The target is a Maf-like protein from seed plants (Spermatophyta).

Target sequence: MDRVTVNVYKLSYGSCLMLNLLDLEVVVYEGVIREKPSSKEEARQFIKGYSGGRAATVGSVLVTNLTTGTRRGEWDRVEIYFREIPDEVIEKLVDEGVVLYVAGGLIIEHPLILPFIEKVEGTTDSVMGLPKALTEKLIHEVL

Starting binder sequence: DVTVWIIEVILRRGDKIYSAHVVLDPKGDVTTEFENEEIKSDDDADAYRELRYTIADMTWLLKRLQ

Predicted complex (target, then binder):
Amino acid sequence: MDRVTVNVYKLSYGSCLMLNLLDLEVVVYEGVIREKPSSKEEARQFIKGYSGGRAATVGSVLVTNLTTGTRRGEWDRVEIYFREIPDEVIEKLVDEGVVLYVAGGLIIEHPLILPFIEKVEGTTDSVMGLPKALTEKLIHEVL
Amino acid sequence: DVTVWIIEVILRRGDKIYSAHVVLDPKGDVTTEFENEEIKSDDDADAYRELRYTIADMTWLLKRLQ
Repeated sequence: MDRVTVNVYKLSYGSCLMLNLLDLEVVVYEGVIREKPSSKEEARQFIKGYSGGRAATVGSVLVTNLTTGTRRGEWDRVEIYFREIPDEVIEKLVDEGVVLYVAGGLIIEHPLILPFIEKVEGTTDSVMGLPKALTEKLIHEVL
Repeated sequence: DVTVWIIEVILRRGDKIYSAHVVLDPKGDVTTEFENEEIKSDDDADAYRELRYTIADMTWLLKRLQ
């Protein structure tokens, strides 16, 4: 399971604020958590499933103020609806191999998949890496 | 009046760990040091790319807190 941990230290005038951030993102398809594809065949099957259908991303951020012990966490869900994705596009994505490094084989900003995104319910910020607005909110809540 | 932010970013991919240390000084200057950056595979290259994006996002956030 891919995990990003960020440790933040603010040093000033004989004081130290220490924050720990844990960022985790998974893809949920038909109620099942999808992590990184284990093979090109699995990636192909994942992407084929999205064609004409939908997938969700669930992202979570947990921020801990290590100085006070205050902890705030939140998660959000983004629904992604897909047009029919031609088999040729699916094969190009799988052959390229970058999809093997992401949860569910899903990179909505990828030039090959982007034309086939019908709509996104939620924010692309939460799908495309660190959910910056959510993270900033949680940092403020633990300060 | 000196405030320094130190950031440690750790990415775990299976049994591999990729990390960097970042210093954000009071002037807003950023210094980044990657731990043992050896790119021996496409997976390594992708992992270091993700670290760089995470660092940029965190640096942006922390500058807003200054």

All structures and changes in binding described here are computational predictions rather than experimental observations.

The first mutant, with histidine in place of Arg12 on the binder's first strand and tyrosine in place of Arg64 on its helix, ranks lower than the starting design. Arg12 pairs with the backbone of target Arg3, while Arg64 forms a salt bridge with target Glu136. The mutant cannot be placed reliably on the target, and the effects of its two mutations cannot be separated.

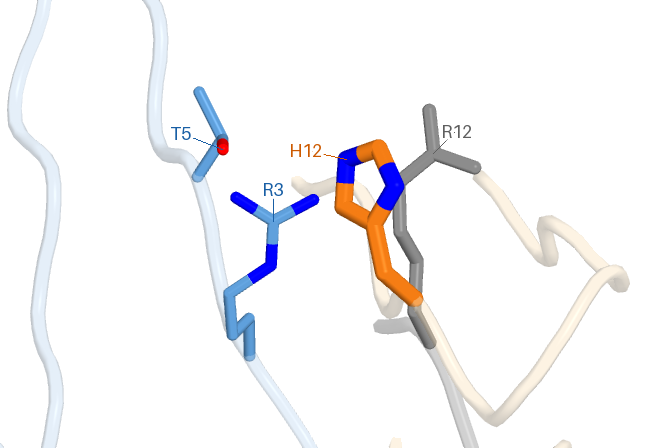
Histidine in place of Arg12 beside target Arg3 and Thr5, with the old side chain gray, the new one orange and target residues blue. Each close-up shows one of several predicted models, with close polar atoms joined by dashes; only those that persist from model to model count as bonds in the text.

Valine in place of Arg64, on its own, is expected to hurt. Its bound arrangement is uncertain, but a short, neutral side chain cannot keep the salt bridge to target Glu136, which may account for the decline.

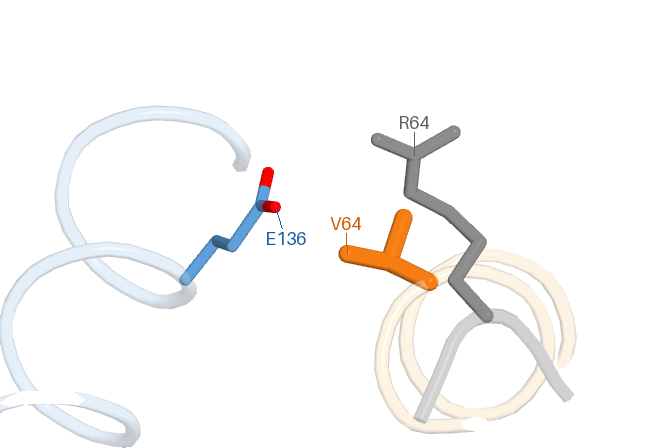
Valine in place of Arg64, with target Glu136.

With isoleucine in place of Arg12, the design is expected to be a weaker binder. The original hydrogen bond to target Arg3 runs between backbones, so isoleucine could in principle keep it. No dependable complex emerges, and the cause remains unclear.

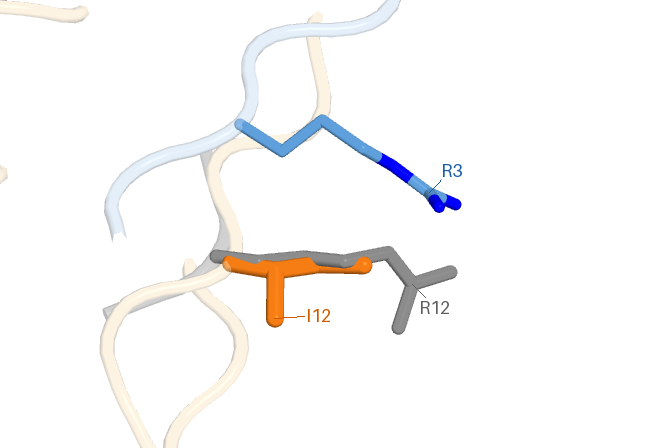
Isoleucine in place of Arg12, with target Arg3.

Tryptophan in place of Leu61 ranks far lower. This leucine on the binder's helix rests against Lys132, Thr135 and Glu136 of a target helix. The mutant has no trustworthy placement, though a bulky indole plausibly needs more room than the two helices allow.

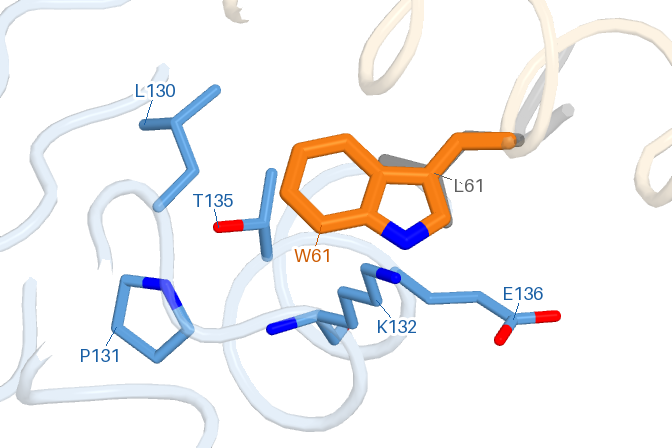
Tryptophan in place of Leu61, with target Leu130, Pro131, Lys132, Thr135 and Glu136.

With lysine in place of Glu50 on the helix, the modelled interface improves. The glutamate only grazes target Val4, whereas lysine lies against target Asp2 and forms a salt bridge with it, suggesting that positive charge suits this neighbourhood. Elsewhere, binder Arg49 pairs with target Glu109, and binder Leu11 and Thr54 meet target Val4 and Leu130, respectively. Lys50 is carried forward.

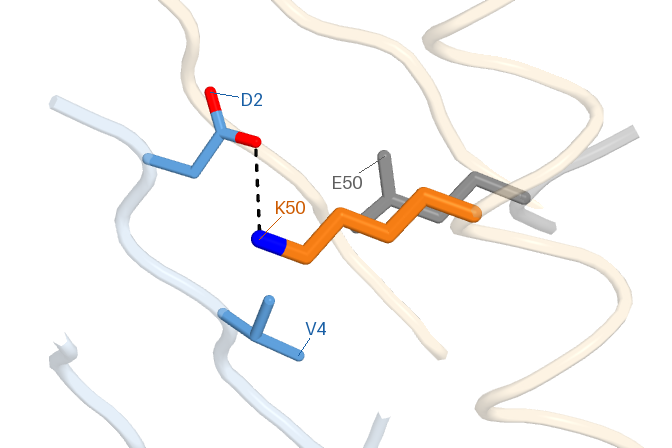
Lysine in place of Glu50, with target Asp2 and Val4.

Isoleucine in place of Glu8 together with valine in place of Arg13 ranks far below the best design so far. On the strand, Ile8 keeps the backbone pairing with target Asn7 but trades a side-chain hydrogen bond for contact with target Tyr9. Val13 loses arginine's salt bridge to target Asp2, and the pairing of binder Arg49 with target Glu109 also disappears. Lost charge pairing is a plausible cause, although neither mutation is isolated.

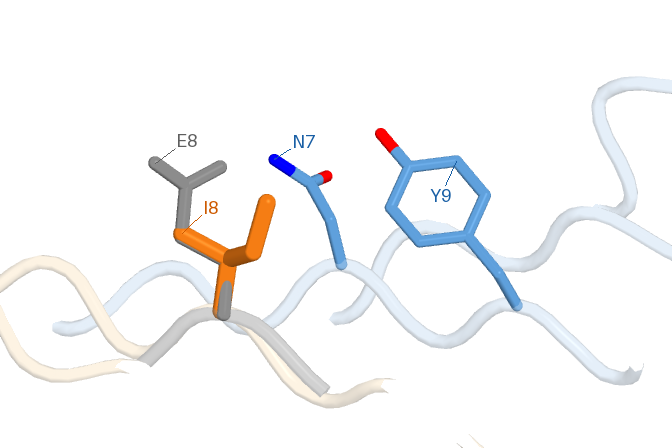
Isoleucine in place of Glu8, with target Asn7 and Tyr9.

Phenylalanine in place of Ile7 together with valine in place of Asp46 is expected to help. Both original residues scarcely reach the target. Phe7 on the strand now covers target Val6 and Val8, and Val46 on the helix sits against target Val102. Binder Arg13 also gains a hydrogen bond to the backbone of target Tyr101, though Lys50 loses its salt bridge to target Asp2. Better burial of nonpolar surface may explain the gain, which belongs to the pair, and both mutations are retained.

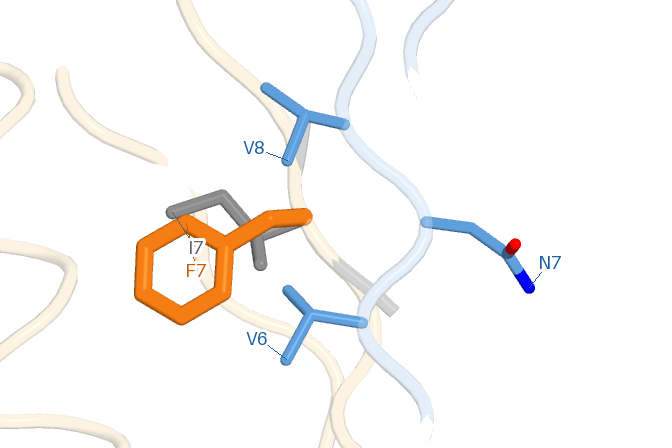
Phenylalanine in place of Ile7, with target Val6, Asn7 and Val8.

Asparagine in place of Glu8 leaves the ranking about the same and is not adopted. It preserves both backbone and side-chain hydrogen bonding to target Asn7 while adding some packing there, so the negative charge appears dispensable.

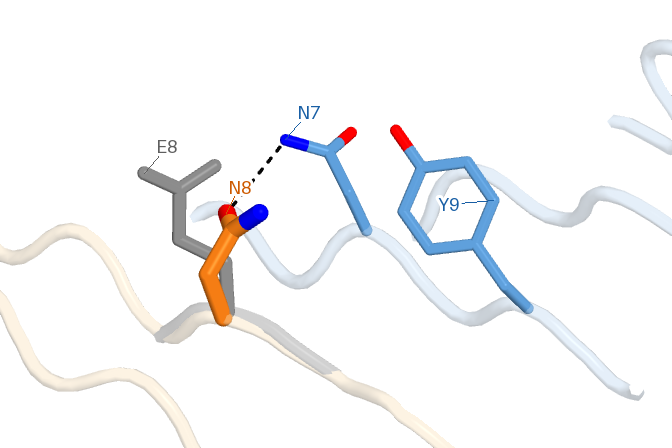
Asparagine in place of Glu8, with target Asn7 and Tyr9.

The mutant with valine in place of Leu61 is expected to be a stronger binder. Valine touches the same target residues as leucine, namely Lys132, Thr135 and Glu136. Farther away, binder Lys50 gains a salt bridge to target Glu25 and binder Met58 loses contact with target Val8. The local contacts do not explain the gain, but a smaller nonpolar side chain may let the helices settle together more easily. Val61 joins the best design so far.

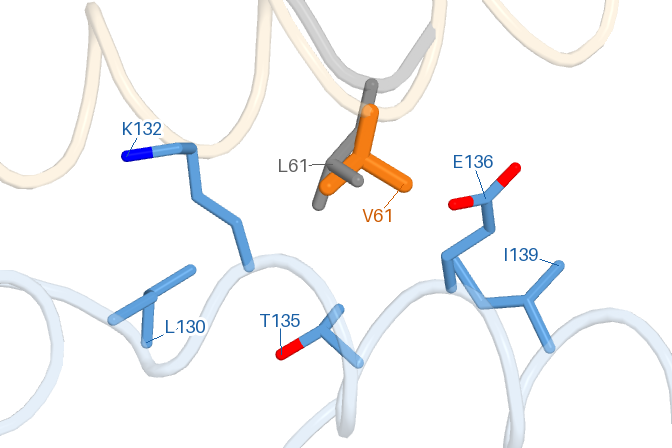
Valine in place of Leu61, with target Leu130, Lys132, Thr135, Glu136 and Ile139.

On this new background, asparagine in place of Glu8 is expected to make little difference. Either residue now holds target Asn7 through the backbone alone, which may be why they are interchangeable. Glu8 stays.

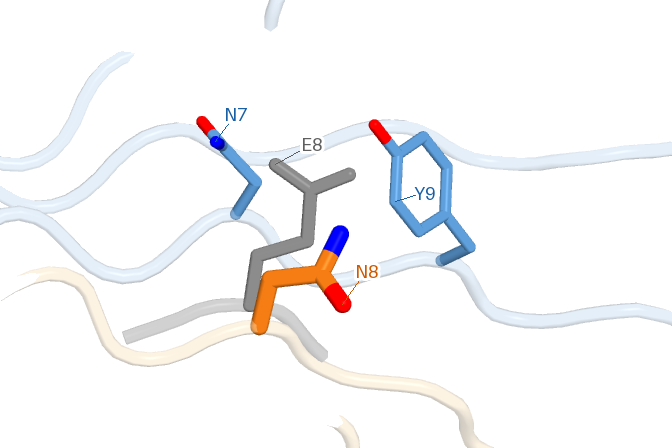
Asparagine in place of Glu8, shown beside target Asn7 and Tyr9.

With aspartate in place of Val61 and tyrosine in place of Arg64, the modelled interface deteriorates sharply. No reliable bound structure results, so any explanation is tentative. Aspartate would replace nonpolar packing with a negative charge beside target Glu136, just as tyrosine removes the salt bridge to that residue.

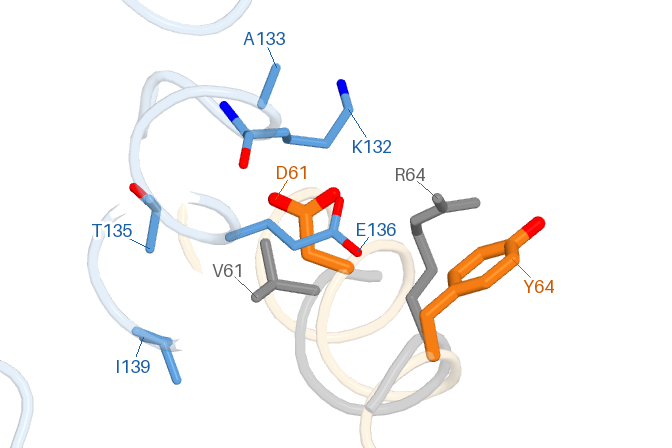
Aspartate in place of Val61 and tyrosine in place of Arg64, laid onto the earlier design's pose, with target Lys132, Ala133, Thr135, Glu136 and Ile139.

Isoleucine in place of Leu11 ranks about level with the best design so far. This conservative strand mutation keeps the contact with target Asp2 and adds one with target Val4, apparently to little effect. Leu11 is kept.

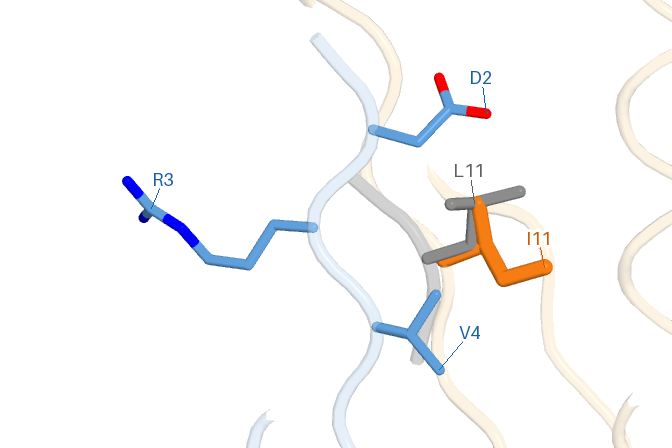
Isoleucine in place of Leu11, with target Asp2, Arg3 and Val4.

Tryptophan in place of Arg12 is expected neither to help nor to hurt, and is not carried forward. The backbone bond to target Arg3 persists, and ring packing replaces the close approach of two positive charges. Arginine therefore seems inessential on this background, although the contacts do not show why isoleucine fares worse in the starting design.

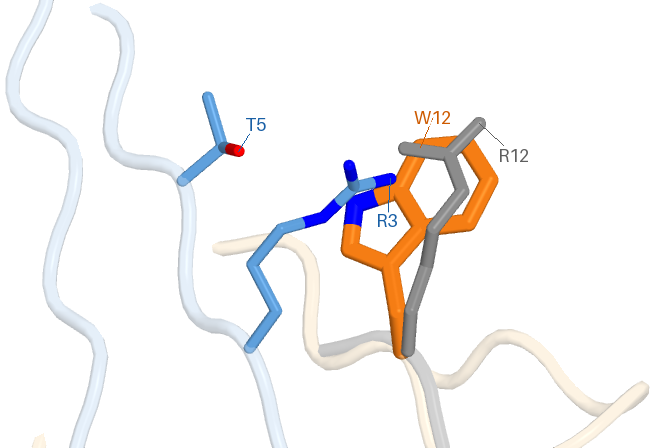
Tryptophan in place of Arg12, with target Arg3 and Thr5.

Histidine in place of Leu65 leaves predicted binding essentially unchanged. Leucine lies against target Ile139 and His140, whereas histidine only brushes target Glu136 and Ile139. Packing at this end of the binder's helix may thus contribute little. Leu65 remains.

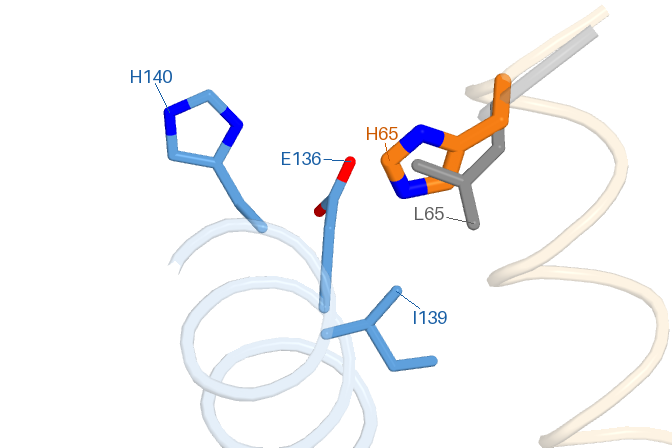
Histidine in place of Leu65, with target Glu136, Ile139 and His140.

Tyrosine in place of Val61 combined with asparagine in place of Arg64 is expected to give a much weaker binder. Tyr61 keeps valine's partners, reaches target Ile139 and hydrogen-bonds to the backbone of target Lys132, but Asn64 makes no lasting contact. The salt bridges from binder positions 64 and 50 to target Glu136 and Glu25 are lost, as is the packing of binder Asp57 against target Leu130. The larger ring may shift the helix, though the loss of arginine could matter as much.

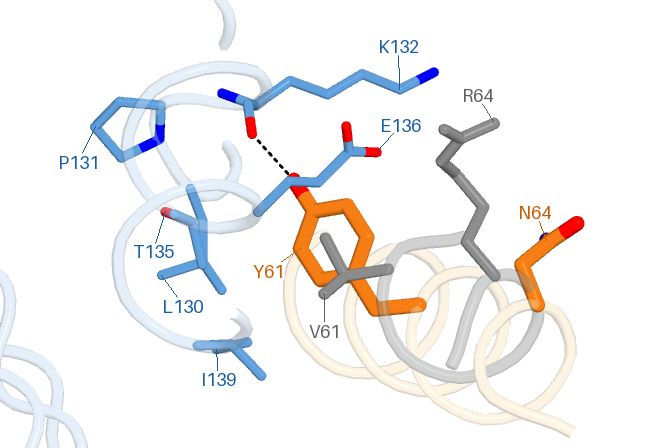
Tyrosine in place of Val61 and asparagine in place of Arg64, with target Leu130, Pro131, Lys132, Thr135, Glu136 and Ile139.

With threonine in place of Ile10, the modelled interface holds steady, and Ile10 is retained. Both residues pair with the backbone of target Thr5, and both have the beta-branched shape that suits a strand, which probably explains the tolerance.

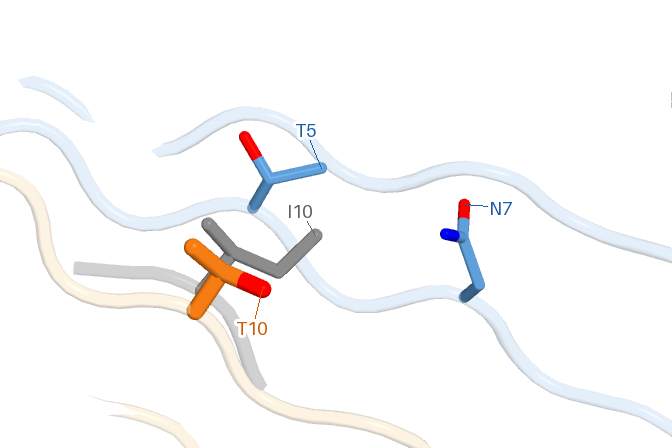
Threonine in place of Ile10, with target Thr5 and Asn7.

The best design overall carries phenylalanine in place of Ile7, valine in place of Asp46, lysine in place of Glu50 and valine in place of Leu61. It ranks far higher than the starting design, and its interface is predicted with confidence.

Final binder sequence: DVTVWIFEVILRRGDKIYSAHVVLDPKGDVTTEFENEEIKSDDDAVAYRKLRYTIADMTWVLKRLQ

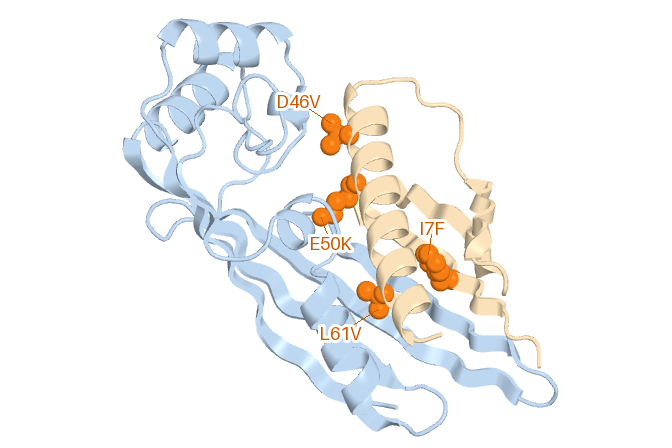
The whole final complex, with the target pale blue, the binder pale orange and the side chains that differ from the start as orange spheres.

The predictions favor a binder that pairs a strand with the target's N-terminal strand and lays a helix alongside it. Binder positions 4, 6, 8, 10 and 12 supply the backbone hydrogen bonds, spanning target Arg3 to Leu11. Side chains there have some freedom, with asparagine tolerated at 8, threonine at 10 and tryptophan at 12. Nonpolar residues are favored over target Val6, Val8 and Val102, with binder Phe7 and Val46 supported as a pair.

Along the binder's helix, the predictions favor a positive residue at 50, within reach of target Asp2 or Glu25, a small nonpolar residue at 61, and arginine at 64 opposite target Glu136, while position 65 seems more forgiving. They argue against tryptophan at 61, valine at 64 and isoleucine at 12. Aspartate or tyrosine at 61, and removal of binder Arg13 opposite target Asp2, also look best avoided, although that evidence comes only from double mutants.